A methionine on one helix of the target, a response regulator receiver protein from Desulfovibrionaceae, sits in the middle of this binding site. The starting design, a 74-residue minibinder, surrounds it with side chains from its first and third helices.

Target sequence: MRILVVDDEQMVRENLVDYLEDEGLDVISVGSAEEALKLMKTEKADIAIVDMRLPVMHGNDLIIHLKAQHPDMDFIIHTGSVDYAVPPDVKAYGISSDNVLLKPVADMDLFIQKIRTLFGNKYDI

Starting binder: SREAKREIQRRFSELLRLFRRSKGADPEERRRILEYLDREIEEVLREFSEDMTPQARFLFNYMLSRVRERRREQ

Modelled complex:
Amino acid sequence: MRILVVDDEQMVRENLVDYLEDEGLDVISVGSAEEALKLMKTEKADIAIVDMRLPVMHGNDLIIHLKAQHPDMDFIIHTGSVDYAVPPDVKAYGISSDNVLLKPVADMDLFIQKIRTLFGNKYDI
Amino acid sequence: SREAKREIQRRFSELLRLFRRSKGADPEERRRILEYLDREIEEVLREFSEDMTPQARFLFNYMLSRVRERRREQ
Repeated sequence: MRILVVDDEQMVRENLVDYLEDEGLDVISVGSAEEALKLMKTEKADIAIVDMRLPVMHGNDLIIHLKAQHPDMDFIIHTGSVDYAVPPDVKAYGISSDNVLLKPVADMDLFIQKIRTLFGNKYDI
Repeated sequence: SREAKREIQRRFSELLRLFRRSKGADPEERRRILEYLDREIEEVLREFSEDMTPQARFLFNYMLSRVRERRREQ
């Protein structure tokens, strides 16, 4: 299983990558939506952890683009926006408030719990 | 202050890189690295206490907690 991390905040991105790799996951990361779309033309990822406030392209739009090209990809929304609501065109892909983790995530195990839920405990299967 | 923000980011990346290196180090070098990290993370938290965002403070404290956990395992 491979995780894509998209976050323009370097410290957040680096910490999350280190944590997920320690948990035994294969992780690729980028600092922008454009880099994510370019990378995903040639790479595969099962789950993307996406920041909503990315420069140029909002994370909602990134999710829509990635889902169109990778229909089986699942998403975790990682946002500092306390008032963020999942819009209808993202909800249409089965993405809901249950996919949202607010920054800062005090318990990093919540990422693993969300990953396991989305992927059906892939590490056990 | 943009200068403080850049320095906080630089210190985080340096300390995290060193923490990752400690994971593959022999026991004596790992002990020295983890002791250094414990002191340096505390110093960054103190030095930049007024300039540090809640997110940055969380990330340094999280790294510190992982360092301390690894030190107890030795």

Every structure and outcome here comes from a model's prediction, and none from an experiment. Each candidate makes one change to the binder and is compared with the reference, the best design so far, beginning with the starting binder.

## Phe60 to Arg

Problem: Phe60, on the binder's third helix, rests against target Met11. What's the verdict on changing it to Arg?

Solution: Unfavourable, with far weaker predicted binding. The model cannot place this candidate reliably, probably because a charged group is a poor neighbour for the nonpolar methionine.

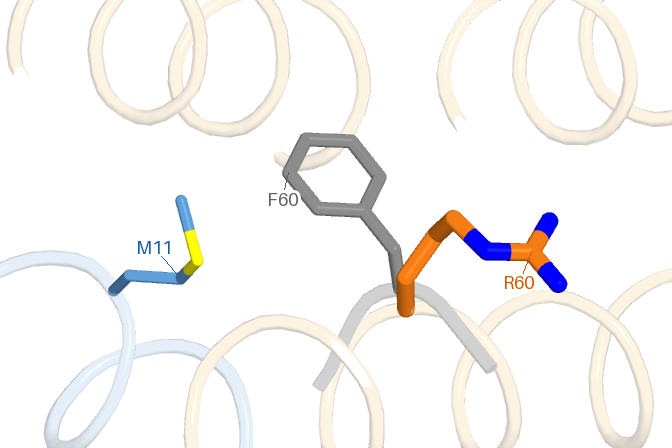
Phe60 to Arg beside target Met11, with the old side chain gray, the new one orange and the target's residues blue. In every panel, a dashed line is a polar contact in that particular model; only those that persist from model to model count as bonds in the text.

## Ala56 to Trp

Problem: Ala56, a turn earlier on the same helix, also touches target Met11. Can you predict the consequence of Trp here for target engagement?

Solution: Probably much weaker engagement. No dependable bound arrangement emerges, which suggests that a large ring cannot fit where a methyl group sat.

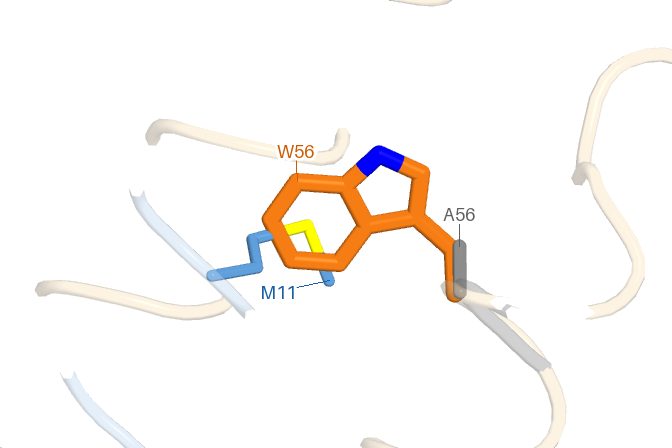
Ala56 to Trp near target Met11, with the candidate overlaid on the reference's pose.

## Ser13 to Asn

Problem: Ser13, on the binder's first helix, hydrogen-bonds to target Gln10 and Glu14. What's your call on Asn: keep, cut, or indifferent?

Solution: Cut; predicted binding worsens. Asn13 lies against Gln10 and still bonds to it, but the bond to Glu14 is gone. A compact hydroxyl may serve both partners better than a longer amide.

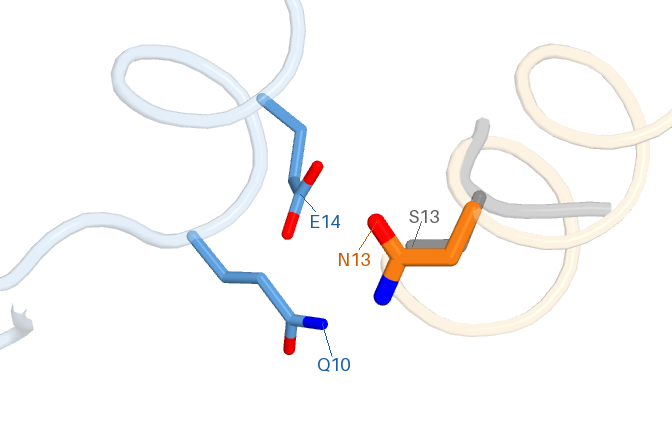
Ser13 to Asn, with target Gln10 and Glu14.

## Leu16 to Gln

Problem: Leu16, in the binder's first helix, lies against target Glu14 and Asp18. What happens to binding when the binder carries Gln instead?

Solution: Binding probably deteriorates sharply. Gln16 touches only Asp18, and binder Arg20 loses both its packing and its salt bridge with that aspartate. Even acidic residues have carbon stems, and leucine's shape seems to suit these.

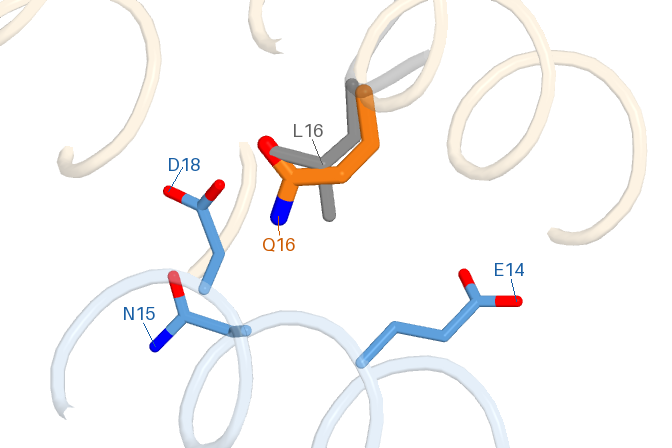
Leu16 to Gln, with target Glu14, Asn15 and Asp18.

## Phe60 to Ala

Problem: Return to the binder's Phe60, whose ring meets target Met11. Is the Ala variant a stronger binder?

Solution: No, it's predicted to be weaker. Ala60 only grazes Met11, binder Ile8 and Ala56 lose touch with it, and binder Arg20 stops packing against target Asp18. New contacts form from binder Gln9 to the Met11 backbone, Ser13 to target Gln10 and Leu16 to target Asn15, but apparently they cannot replace a well-enclosed methionine.

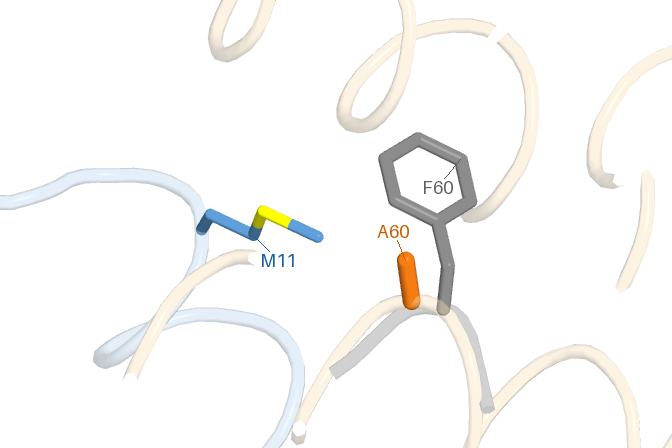
Phe60 to Ala beside target Met11.

## Phe12 to Ile

Problem: From the binder's first helix, Phe12 covers target Met11 and Asn15. What's the verdict on Ile in its place?

Solution: Strongly unfavourable, with much weaker binding expected. The model finds no convincing complex. Isoleucine is hydrophobic too, so the ring's reach and flat face are probably what matter.

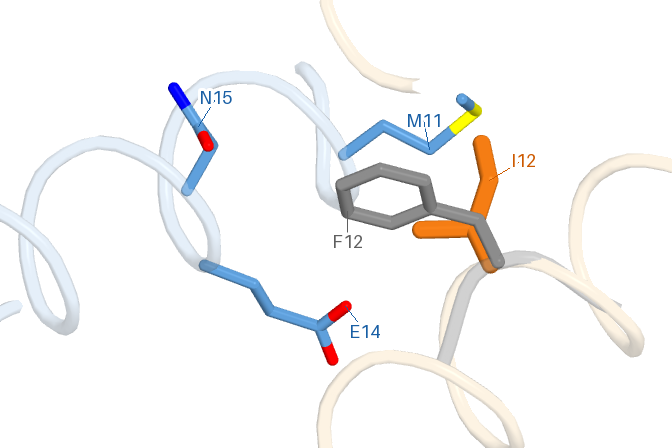
Phe12 to Ile, overlaid on the reference's pose, with target Met11, Glu14 and Asn15.

## Gln55 to Met

Problem: Gln55, early in the binder's third helix, contacts target Val12. What consequence for engagement do you predict from Met?

Solution: Probably stronger engagement, and this candidate becomes the reference. Met55 keeps Val12 and also reaches Lys103 and Pro104 in a target loop. A flexible nonpolar chain plausibly suits the valine, the proline ring and the lysine's carbon stem better than an amide does.

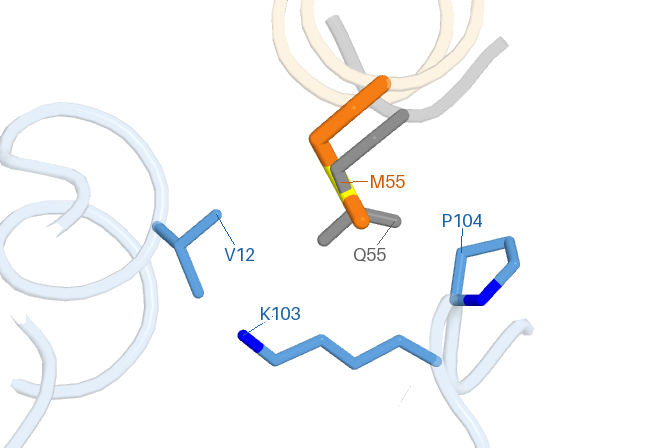
Gln55 to Met, with target Val12, Lys103 and Pro104.

## Tyr62 to Ile

Problem: Tyr62, on the binder's third helix, leans on target Asn15 and Met108. Your call on Ile: keep, cut, or indifferent?

Solution: Indifferent; predicted binding is about flat, so Tyr stays. Ile62 merely brushes target Asn15 and Ala106, while binder Arg66 settles against target Tyr19. That gain may offset the lost ring contacts.

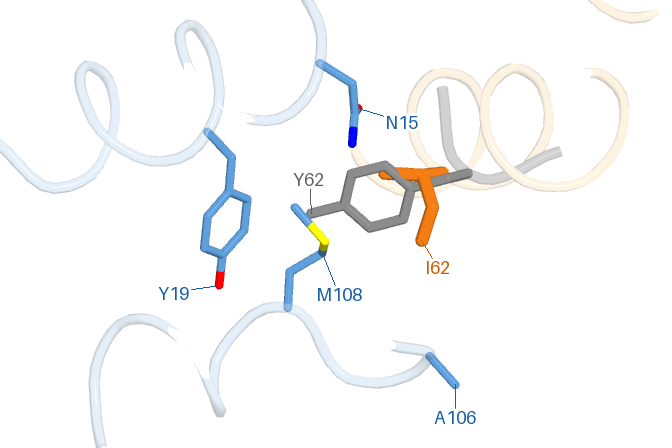
Tyr62 to Ile, with target Asn15, Tyr19, Ala106 and Met108.

## Leu59 to Met

Problem: Leu59, on the binder's third helix, nestles among target Met11, Val12 and Asn15. What happens to binding when it becomes Met?

Solution: Binding probably deteriorates a great deal. Met59 touches the same residues, though binder Phe60 loses contact with Met11. Leucine's branched shape may organise this cluster, but the contacts hardly explain so large a drop.

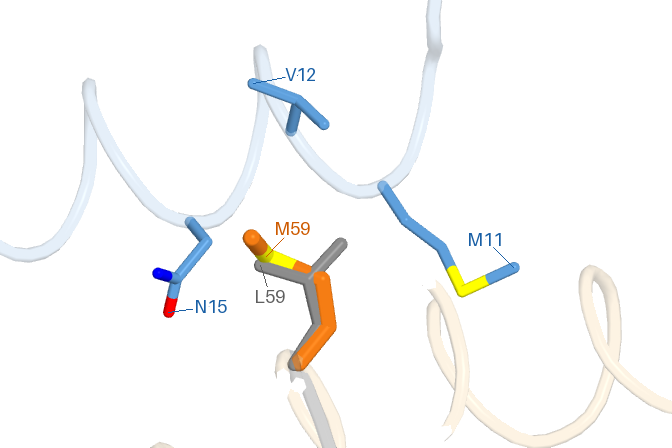
Leu59 to Met among target Met11, Val12 and Asn15.

## Lys23 to Asn

Problem: Lys23, late in the binder's first helix, forms salt bridges with target Asp18 and Asp22. Is the Asn variant a stronger binder?

Solution: No, it's modelled as far weaker, and its placement on the target is uncertain. Short and neutral, asparagine presumably lacks the reach and charge that this acidic pair favours.

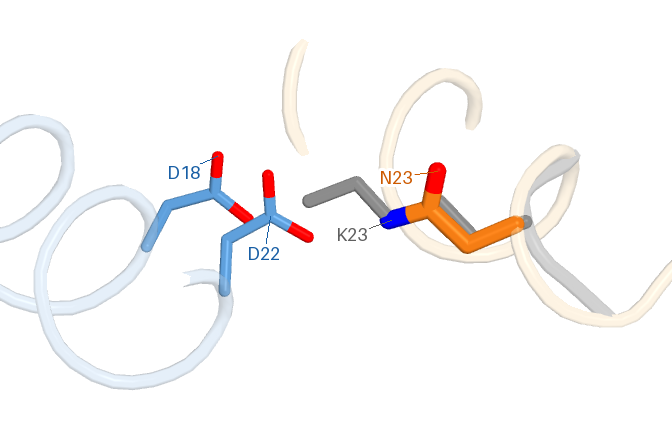
Lys23 to Asn, superimposed on the reference's pose, with target Asp18 and Asp22.

## Leu16 to Tyr

Problem: Consider binder Leu16 again, set against target Glu14 and Asp18. What's the verdict on Tyr?

Solution: Unfavourable, with a steep fall in predicted binding. No trustworthy docking results. The ring may be too bulky, and since Gln also fares badly, this spot seems to need a nonpolar side chain of moderate size.

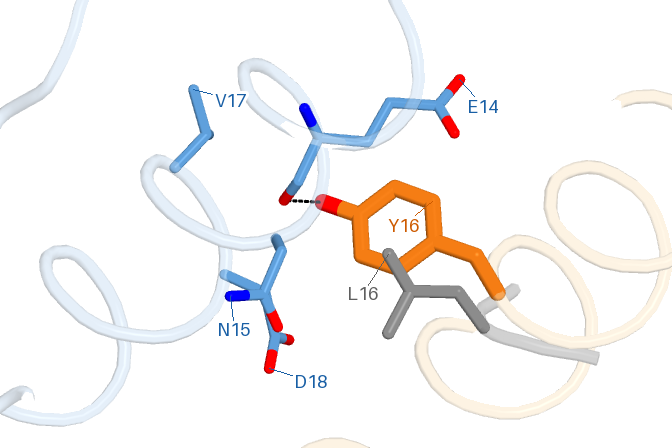
Leu16 to Tyr, with target Glu14, Asn15, Val17 and Asp18.

## Arg66 to Tyr

Problem: Arg66 makes salt bridges from the binder's third helix to target Asp18 and Asp22. Can you predict how Tyr affects engagement?

Solution: Probably far weaker engagement. The model is unsure where this candidate sits. Tyrosine offers size and a hydroxyl, but the aspartates likely need a positive partner.

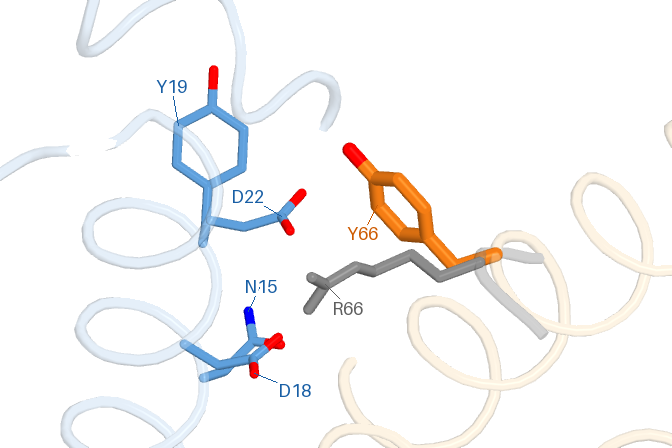
Arg66 to Tyr, with target Asn15, Asp18, Tyr19 and Asp22.

## Ala56 to Leu

Problem: The methyl group of binder Ala56 abuts target Met11. How would you call Leu here: keep, cut, or indifferent?

Solution: Cut; computed binding worsens greatly. Leu56 still touches Met11, so the contacts alone give no explanation. Taken with the Trp result, this suggests room for only a small side chain.

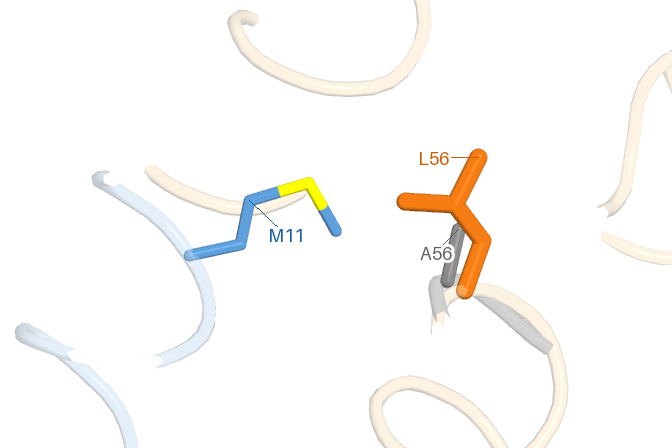
Ala56 to Leu beside target Met11.

## Lys23 to Arg

Problem: Binder Lys23 pairs with target Asp18 and Asp22, also lying against the latter. What happens to binding when the binder carries Arg here?

Solution: Binding probably improves, and Arg23 joins Met55 in the reference. The same contacts persist, so they do not account for the gain. Perhaps arginine's broad, charged tip spans the aspartates with better hydrogen-bond geometry.

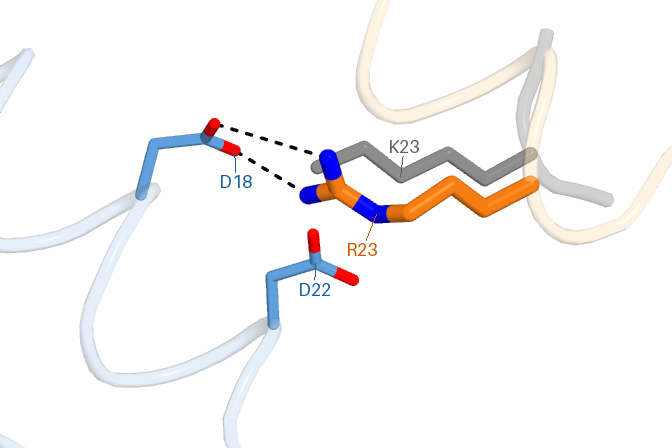
Lys23 to Arg, with target Asp18 and Asp22.

## Arg23 to Gln

Problem: The binder's Arg23 now bridges target Asp18 and Asp22. Does changing it to Gln make a stronger binder?

Solution: No, a much weaker one is predicted, with no reliable bound structure. Glutamine is longer than asparagine yet also fares badly, which points to positive charge as the likely requirement.

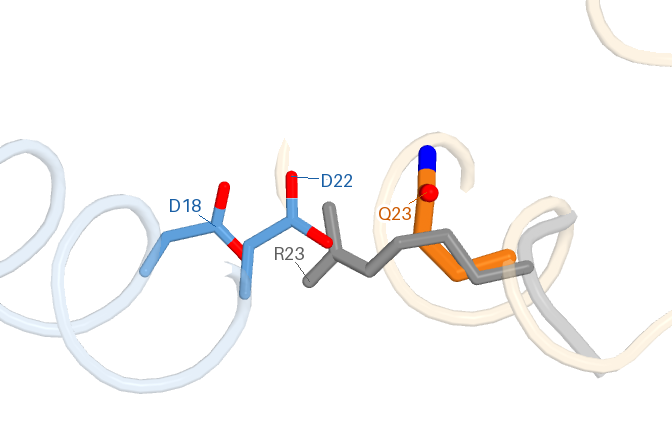
Arg23 to Gln, laid over the reference's pose, with target Asp18 and Asp22.

## Ser13 to Thr

Problem: Binder Ser13 shares hydrogen bonds with target Gln10 and Glu14. What's the verdict on Thr?

Solution: Neutral. Predicted binding is essentially unchanged, and Ser stays. Thr13 preserves both bonds and adds packing against Glu14. Unlike Asn, it retains a hydroxyl, which appears to be the useful feature.

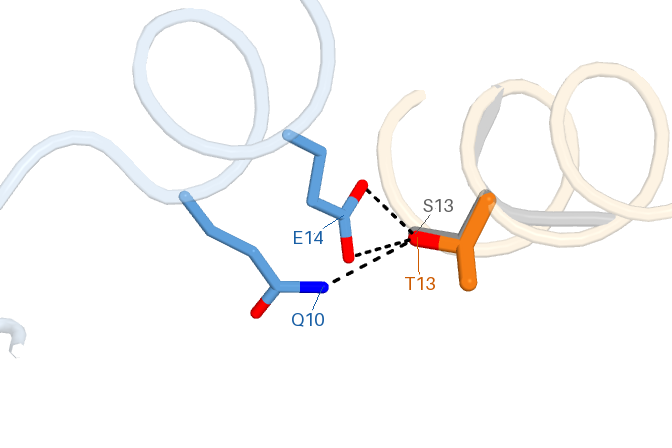
Ser13 to Thr, with target Gln10 and Glu14.

## Arg70 to His

Problem: In the current reference, Arg70, near the end of the third helix, forms a salt bridge with target Asp22. What do you predict His does to engagement?

Solution: Probably no real change, so Arg remains. His70 hydrogen-bonds to Asp22 instead. That may suffice because binder Arg23 and Arg66 already supply positive charge there.

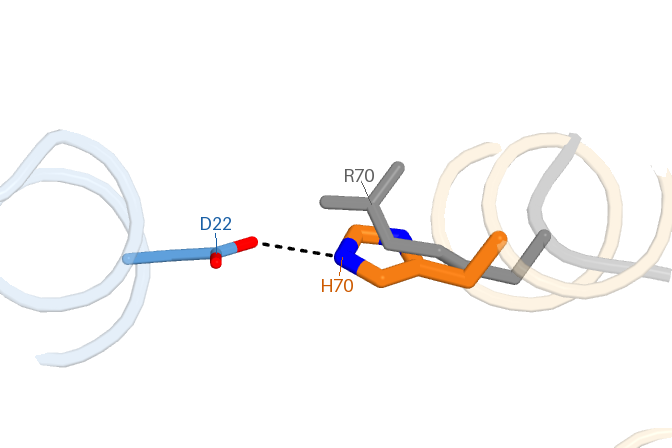
Arg70 to His beside target Asp22.

## Tyr62 to Phe

Problem: Binder Tyr62 meets target Asn15 and Met108, and changing it to Phe removes only its hydroxyl. Keep, cut, or indifferent?

Solution: Keep; predicted binding improves, and Phe62 enters the reference. It holds both contacts and adds target Tyr19, which binder Arg66 now touches too. That Arg66 contact also appears with Ile62, without net benefit, so the gain more likely involves a nonpolar ring fitting against Tyr19 and Met108.

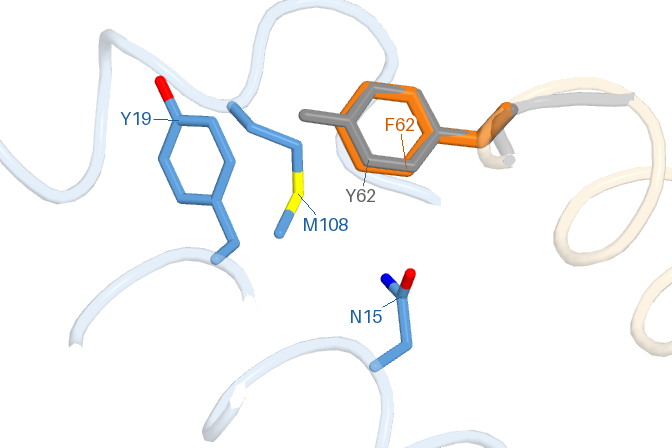
Tyr62 to Phe, with target Asn15, Tyr19 and Met108.

## Arg66 to Glu

Problem: Binder Arg66 rests on target Tyr19 while pairing with target Asp18 and Asp22. What happens to binding with Glu in its place?

Solution: Binding probably deteriorates severely. The model settles on no credible complex, most likely because the change replaces salt bridges with repulsion between negative charges.

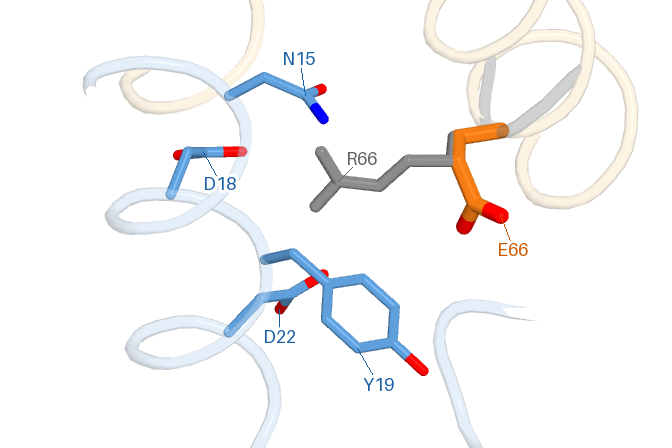
Arg66 to Glu, overlaid on the reference's pose, with target Asn15, Asp18, Tyr19 and Asp22.

## What the target wants

The best design carries Gln55 to Met, Lys23 to Arg and Tyr62 to Phe. It is predicted to bind far better than the starting binder, and its interface is modelled with confidence.

Final binder: SREAKREIQRRFSELLRLFRRSRGADPEERRRILEYLDREIEEVLREFSEDMTPMARFLFNFMLSRVRERRREQ

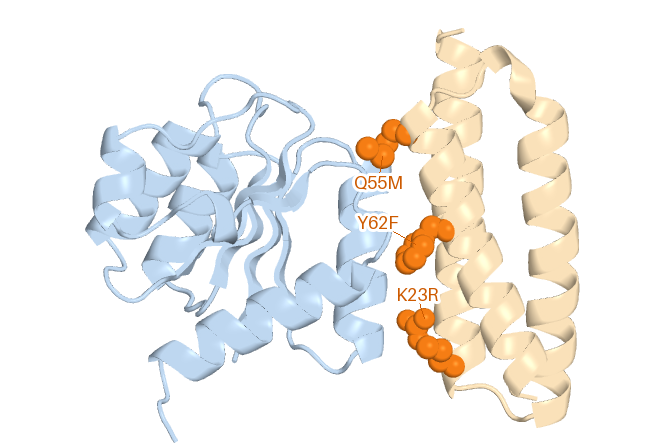
The final complex, with the target pale blue, the binder pale orange and the side chains that differ from the start as orange spheres.

The predictions favour a closely fitted nonpolar pocket around target Met11: aromatic rings at binder positions 12 and 60, leucine at 59 and a small alanine at 56. Beside that pocket, they prefer methionine at 55, reaching the target's loop, and phenylalanine at 62, against target Tyr19 and Met108.

Along the target's acidic helix face, they favour a small hydroxyl side chain at binder position 13, leucine at 16, and positive charges at 23 and 66 facing target Asp18 and Asp22, with arginine the best tried at both. Binder position 70 is more forgiving and accepts histidine.

The changes to avoid, by these predictions, are extra bulk at 56, loss of a ring at 12 or 60, a polar or oversized residue at 16, and loss of positive charge at 23 or 66. Around the target's methionine, even exchanging one hydrophobic side chain for another can be costly, so shape appears to matter as much as chemical class.